Mutating a minibinder against a mitochondrial DNA-binding protein

The target is single-stranded DNA-binding protein 1-A, mitochondrial, from Euteleostomi.

Target sequence: MFHRPALQVFRQFARCQSTDSVILERSINKVQLLGRVGQDPVMRQAEGKNPVTIFSLATNELWRSGESETFHTAGDVNQKTTWHRISVFRPGLRDVAYQHVKKGARLLVEGKIDYGEYTDKNNVRRQATTIIADNIIFLSDLRDKL

Starting binder sequence: HSGVEVPIYRNNPNVVAIVLRAPNEEYLLLVIRRLRGGSFKVLVFDYVGDRILTRDVIVSEDELRRLVRSHVEKYRRKVEEALRRQ

Predicted starting complex, target first:
Amino acid sequence: MFHRPALQVFRQFARCQSTDSVILERSINKVQLLGRVGQDPVMRQAEGKNPVTIFSLATNELWRSGESETFHTAGDVNQKTTWHRISVFRPGLRDVAYQHVKKGARLLVEGKIDYGEYTDKNNVRRQATTIIADNIIFLSDLRDKL
Amino acid sequence: HSGVEVPIYRNNPNVVAIVLRAPNEEYLLLVIRRLRGGSFKVLVFDYVGDRILTRDVIVSEDELRRLVRSHVEKYRRKVEEALRRQ
Repeated sequence: MFHRPALQVFRQFARCQSTDSVILERSINKVQLLGRVGQDPVMRQAEGKNPVTIFSLATNELWRSGESETFHTAGDVNQKTTWHRISVFRPGLRDVAYQHVKKGARLLVEGKIDYGEYTDKNNVRRQATTIIADNIIFLSDLRDKL
Repeated sequence: HSGVEVPIYRNNPNVVAIVLRAPNEEYLLLVIRRLRGGSFKVLVFDYVGDRILTRDVIVSEDELRRLVRSHVEKYRRKVEEALRRQ
């Protein structure tokens, strides 16, 4: 036997979904990446747009394949490196990143994922995925520490 | 001693990162942010085997000191036990 208040709340929630008026609902888009910087950052600014600092961050995953009985002696450990594009728009953080992020630095990056697309010169759709950084924590020695 | 290191990375006046590690193993990452009112937001990354367990907490200064001490002591004992088993 269900409770009447719970049913009423469910119908209200369902109505919100069906009417596509969900601007009152909040979502979560959070990414944490711990890795190493691949190249020194660049700063870009299109005319009339806000500037952005851009760099790449590598993360590594390790796994074992195949021969489990000889794993420790064979050293058959695979490593997958994934390169993440990091974009920093927020004033202050953008300038800190441009000035202090260096190739090889270890960082914790917190932000959100943004899926962009473009059509290249061959009419092929390409992904322009980036991580929009909200915070950067430096985990290595820095020449230009604040 | 055991070869355990505790590097500290001061990012700005309100943010510090503390790593607890050995040459071939990481144990803990703490990211500590001072908040208005004197409390702290602490991100805890606890390395357990091949996983990293994450949580965040808001603590007083006294709670922060206890949190740091307990994690340092926990991992010191683990390193000492590993050396005895060798």

Every structure and outcome here reflects a computer prediction of the interface, and none is a laboratory measurement.

Problem: Binder Y47, on strand 4, only grazes target L34 and R106. What does Y47R do?

Solution: It is predicted to impair binding. R47 finds no lasting partner, although contacts appear elsewhere, including a salt bridge from binder R33 to target E110. A positive side chain may be unwelcome near target R106. The starting binder remains the working design.

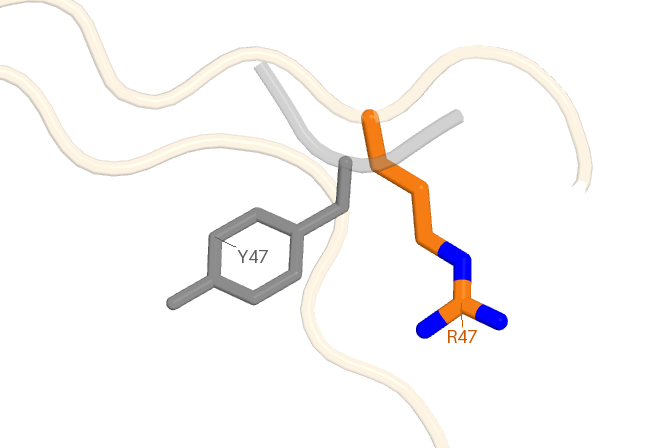
Y47R, with the old binder overlaid on the new pose and no target residue near enough to draw; close-ups show old side chains in gray, new ones in orange and target residues in blue. Each close-up shows one of several predicted models, with close polar atoms joined by dashes; the discussion ignores those that don't recur across predictions.

Problem: Binder F45, also on strand 4, rests against target Q32 and L108. How does F45W fare?

Solution: Predicted affinity falls sharply, and the mutation is dropped. No reliable pose emerges, so the new contacts are unknown. The larger ring may not fit against the target's strands.

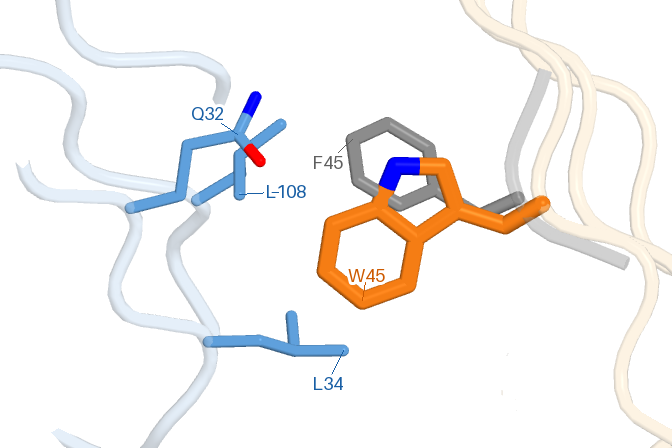
F45W overlaid on the earlier pose, with target Q32, L34 and L108.

Problem: On strand 3, binder L29 lies against target L139. What follows from L29I?

Solution: This mutation is predicted to improve binding and enters the working design. I29 now meets target L34, while binder Y9 adds contact with target D141. Isoleucine is still hydrophobic but branches nearer the backbone, which probably suits both the strand and the neighboring leucine.

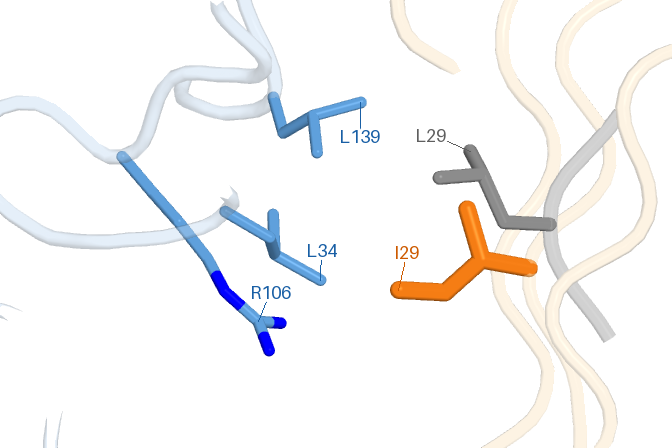
L29I with target L34, R106 and L139.

Problem: Binder E26, on strand 3, forms a salt bridge with target R106. What happens with E26L?

Solution: It is expected to reduce affinity greatly, so E26 stays. Leucine hardly reaches R106, the binder shifts, and its Y9 loses target L139, S140 and D141. The charge pair likely helps hold the binder in position.

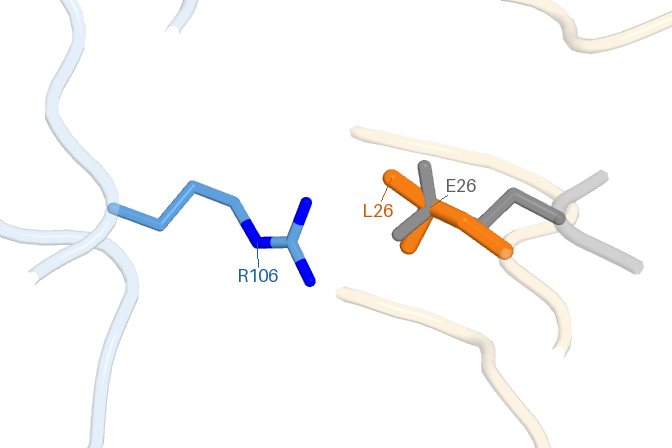
E26L with target R106.

Problem: Binder N11, on strand 1, contacts target I137 and F138 and hydrogen-bonds to the F138 backbone. Binder E26 pairs with target R106, and binder I29 touches target L34. What does N11S+E26D+I29R do?

Solution: The set is predicted to impair binding severely and is discarded. No dependable pose results. Shortening two polar side chains and putting a charge at a hydrophobic contact could each cost something, but this round cannot separate them.

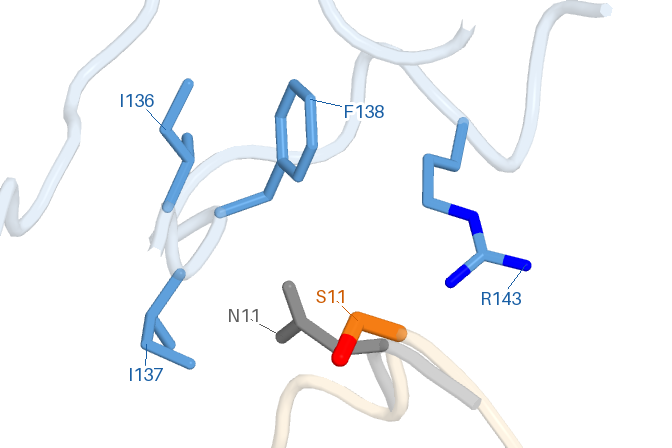
N11S overlaid on the earlier pose, with target I136, I137, F138 and R143.

Problem: Binder D50 sits in a loop and has no consistent target partner. What is the effect of D50I?

Solution: Predicted affinity rises, and I50 joins the working design. It settles against target L62, W63, R64 and V77, and binder V15 gains contact with target I137. Isoleucine can probably bury itself against this largely nonpolar patch, whereas aspartate prefers water.

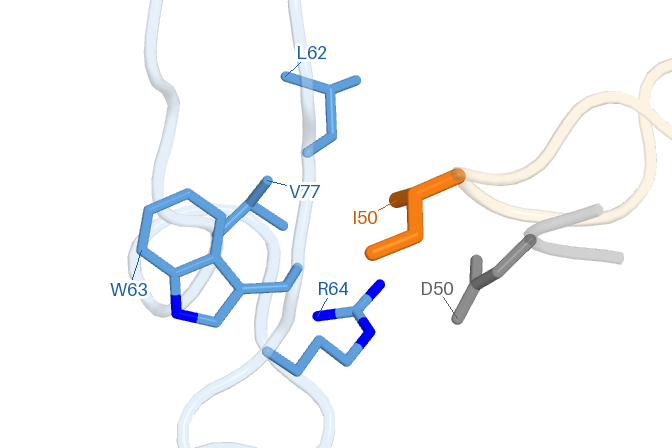
D50I with target L62, W63, R64 and V77.

Problem: Binder E26 pairs with target R106, binder F45 contacts target Q32 and L108, and binder I50 covers the patch around target W63. How does E26Q+F45I+I50Q compare?

Solution: Predicted affinity falls steeply, and the working design stands. Q26 still contacts and hydrogen-bonds to R106, but lacks the charge for a salt bridge. I45 only brushes L108, and Q50 only brushes target L62. Any of these losses could contribute.

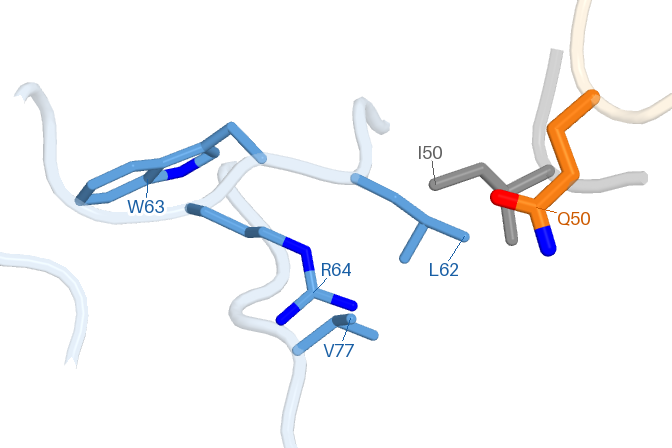
I50Q with target L62, W63, R64 and V77.

Problem: On binder strand 1, P7 has no regular partner and Y9 lies on target L139 and S140. Binder L43, on strand 4, skims target Q32, L108 and E110. What comes of P7E+Y9F+L43I?

Solution: Predicted affinity is essentially unchanged, and the set is not adopted. E7 finds no partner, F9 keeps the tyrosine's contacts, and I43 touches as lightly as leucine did. The hydroxyl at position 9 appears dispensable.

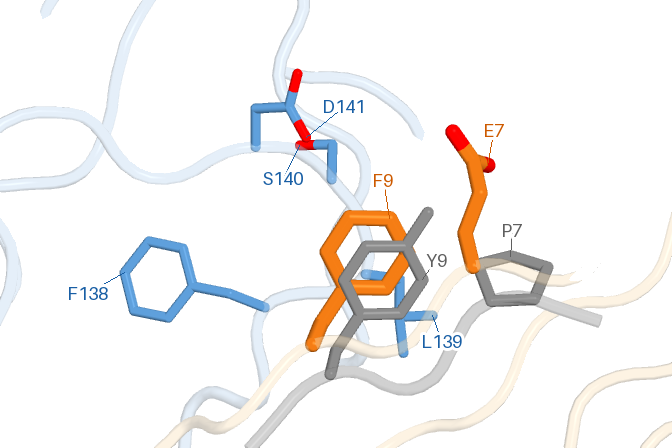
Y9F and P7E with target F138, L139, S140 and D141.

Problem: Binder N11 holds target I137 and F138, binder L43 skims target Q32, L108 and E110, and binder F45 rests on Q32 and L108. What does N11S+L43E+F45H do?

Solution: It is expected to reduce affinity markedly and is set aside. The complex has no trustworthy pose. Serine may be too short for the backbone hydrogen bond, or histidine too polar for L108, but no single mutation can be blamed.

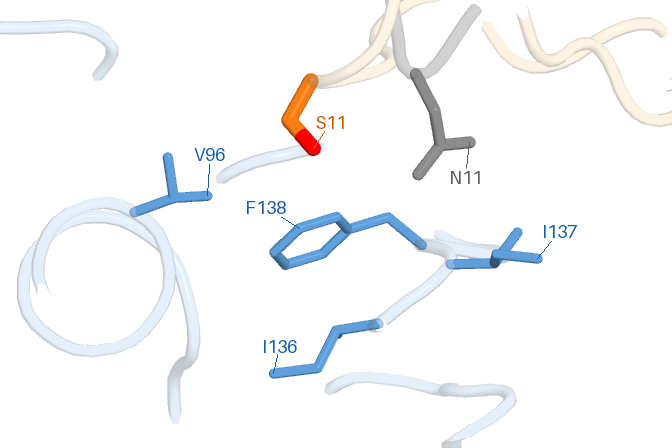
N11S overlaid on the earlier pose, with target V96, I136, I137 and F138.

Problem: The ring of binder F45 meets target Q32 and L108. What about F45V?

Solution: The mutation is predicted to impair binding, so F45 stays. V45 merely grazes target L34, and binder I29 loses its contact with that leucine. Valine is probably too short to reach the surface the ring covers.

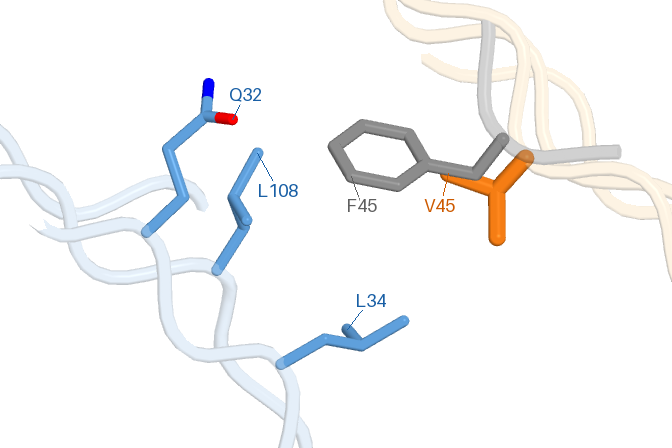
F45V with target Q32, L34 and L108.

Problem: Binder Y9 lies along target loop residues L139 and S140. How does Y9R fare?

Solution: Predicted affinity falls a long way, and Y9 is retained. The binder repositions, R9 lands on target I137, and binder F45 loses target Q32. A flexible, charged side chain seems a poor substitute for a flat ring here.

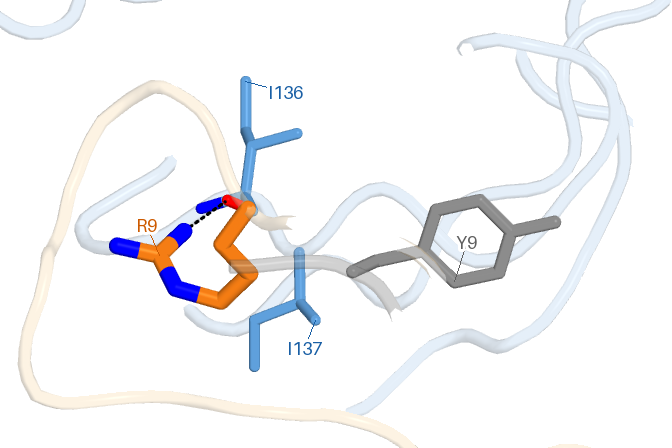
Y9R, with the old binder overlaid on the new pose, beside target I136 and I137.

Problem: Binder N11 hydrogen-bonds to the target F138 backbone, binder R33 on strand 3 pairs with target E110, and binder F45 contacts target Q32 and L108. What results from N11Q+R33Q+F45I?

Solution: Predicted affinity holds about level, and the working design stays as it is. Q11 keeps the hydrogen bond and the contacts with target I137 and F138. Q33 has no stable partner, I45 lightly touches target L34 and L108, and binder V15 leaves I137. The salt bridge and the ring seem expendable in this combination, though opposing effects could cancel.

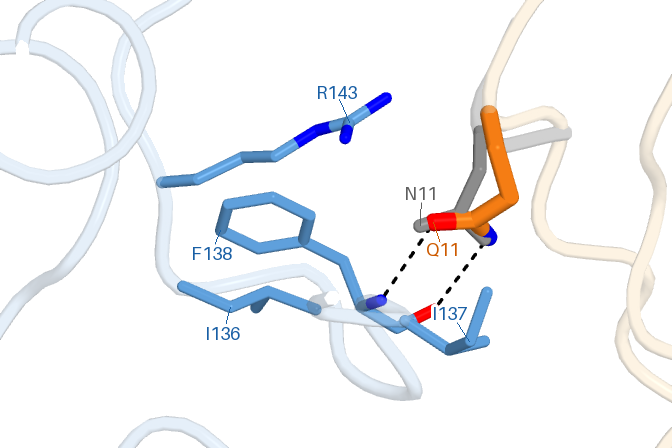
N11Q with target I136, I137, F138 and R143.

Problem: Binder N11 sits against target I137 and F138, bonding to the latter's backbone. What does N11V do?

Solution: It is predicted to impair binding substantially and is not kept. V11 retains only I137, and binder F45 loses target Q32, although binder R21 gains a hydrogen bond to the target L139 backbone. Valine lacks the amide shared by asparagine and glutamine, which suggests that the bond to F138 matters.

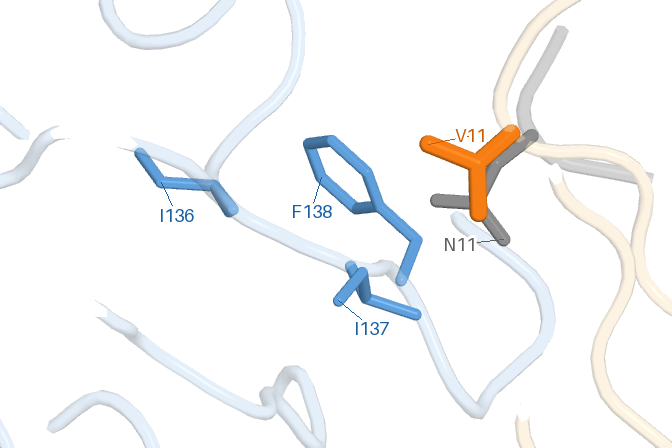
N11V with target I136, I137 and F138.

Problem: Binder R21, on strand 2, makes only glancing contact with target L139. What follows from R21Y?

Solution: This is expected to reduce affinity, so R21 remains. Y21 reaches target L142, but binder I29 loses target L34, binder F45 trades target Q32 for L34, and binder K41 comes near the like-charged target K30. These disturbances may outweigh the new contact.

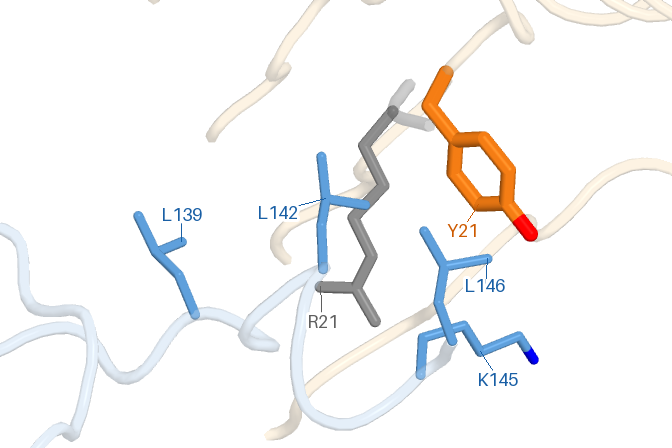
R21Y with target L139, L142, K145 and L146.

Problem: The ring of binder Y9 contacts target L139 and S140. What is the effect of Y9E?

Solution: Predicted affinity falls heavily, and the mutation is dropped. E9 holds no consistent contact, and binder F45 loses target Q32, though binder R10 picks up target H100 and F138. With both charges faring poorly, the missing ring is the likelier cause.

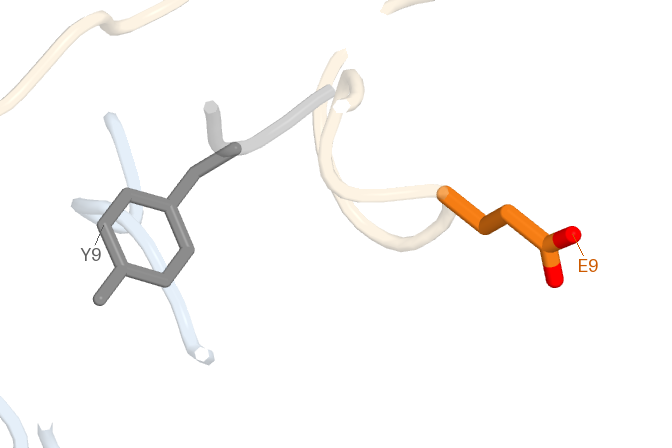
Y9E, with the old binder overlaid on the new pose and no target residue near enough to draw.

Problem: Binder Y9 rests on target L139 and S140, binder L43 skims target Q32, L108 and E110, and binder Y47 hydrogen-bonds to target R106 in the working design. How does Y9L+L43Y+Y47N fare?

Solution: The set is predicted to impair binding greatly and is left behind. L9 moves to target F138, Y43 contacts L108 and hydrogen-bonds to E110, and N47 has no lasting partner. The binder shifts, taking its I29 off target L34 and L139. The new contacts apparently cannot offset the losses, though each mutation's share is unknown.

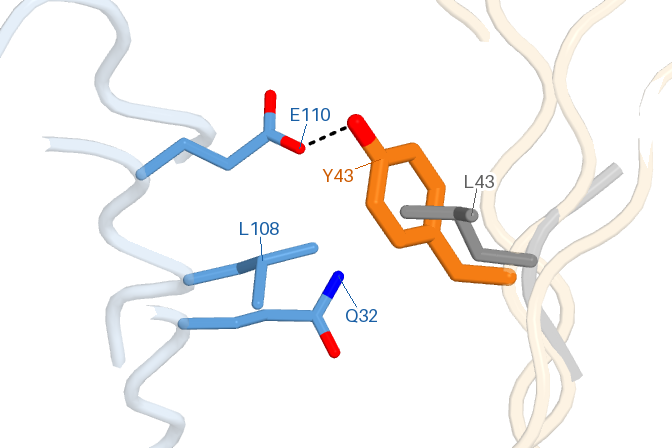
L43Y with target Q32, L108 and E110.

Problem: Binder P7 has no regular partner, binder Y9 lies on target L139 and S140, and binder L43 skims target Q32, L108 and E110. What does P7E+Y9F+L43E do?

Solution: It is expected to enhance affinity, and all three mutations enter the working design. E7 forms a salt bridge with target R143, F9 extends its contacts to target L142 and R143, and E43 hydrogen-bonds to Q32 despite the nearby negative E110. Binder V19 and R21 also engage L139. The earlier P7E+Y9F+L43I round differs only at position 43, which points to glutamate as the deciding change in this combination. The contacts do not explain how it affects strand 1.

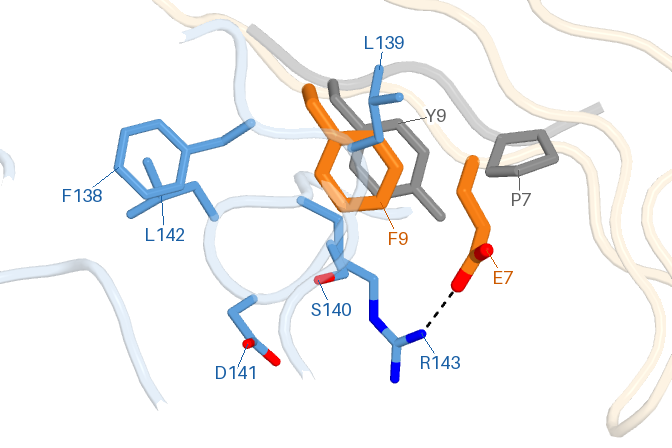
Y9F and P7E with target F138, L139, S140, D141, L142 and R143.

Problem: Binder F45 now rests on target L108. What happens with F45M?

Solution: Predicted affinity falls sharply, and F45 is kept. M45 still touches L108, but the pose moves, binder V15 loses target I137, and binder Y47 loses its hydrogen bond to target R106. Flexible methionine may brace the interface less well than a rigid side chain.

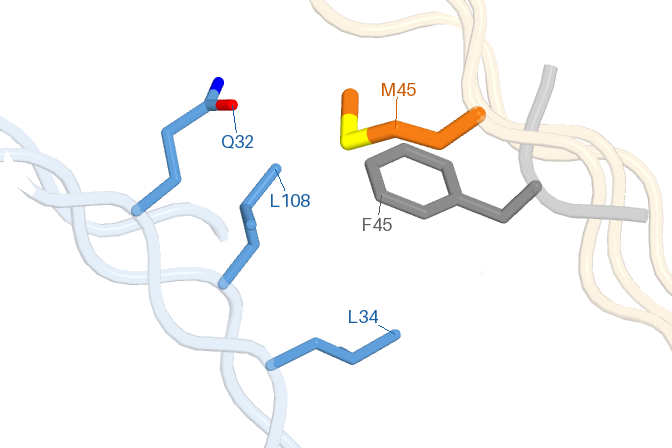
F45M with target Q32, L34 and L108.

The best design overall carries P7E+Y9F+L29I+L43E+D50I. Its modelled interface is confident, and its predicted binding is far better than that of the starting binder.

Final binder sequence: HSGVEVEIFRNNPNVVAIVLRAPNEEYLILVIRRLRGGSFKVEVFDYVGIRILTRDVIVSEDELRRLVRSHVEKYRRKVEEALRRQ

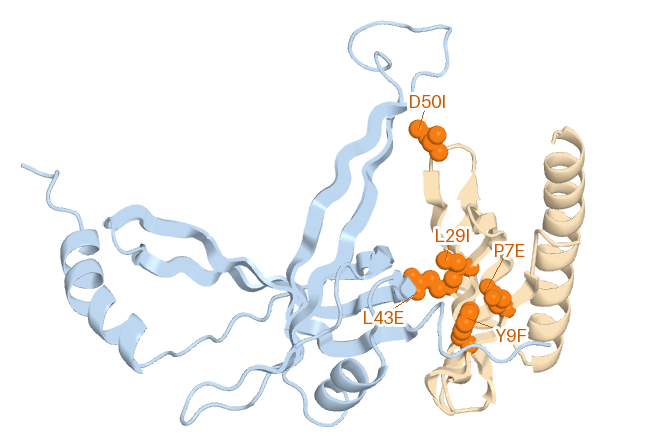
The final complex, with the target in pale blue, the binder in pale orange and side chains that differ from the start as orange spheres.

Along the target's tail, from I137 to L146, the predictions favor an aromatic ring at binder position 9 and an amide at 11 that can hydrogen-bond to the F138 backbone. In the final model, binder E5, E7 and R10 pair with target K145, R143 and D144, while binder V6, I8, V15 and V19 supply hydrophobic contacts and R21 bonds to the target L139 backbone.

Against the target's strands, they favor glutamate at binder position 26 and tyrosine at 47 for target R106, isoleucine at 29 for target L34 and L139, and phenylalanine at 45 for target L108. A hydrophobic residue at binder position 50 suits the patch around target W63. Glutamate at 43, facing target Q32, is favored alongside binder E7 and F9.

The predictions argue against a charge at binder position 9, valine at 11, tyrosine at 21, leucine at 26 and arginine at 47. At position 45, tryptophan, valine and methionine all lower predicted affinity, so hydrophobicity alone appears insufficient without a fitting shape.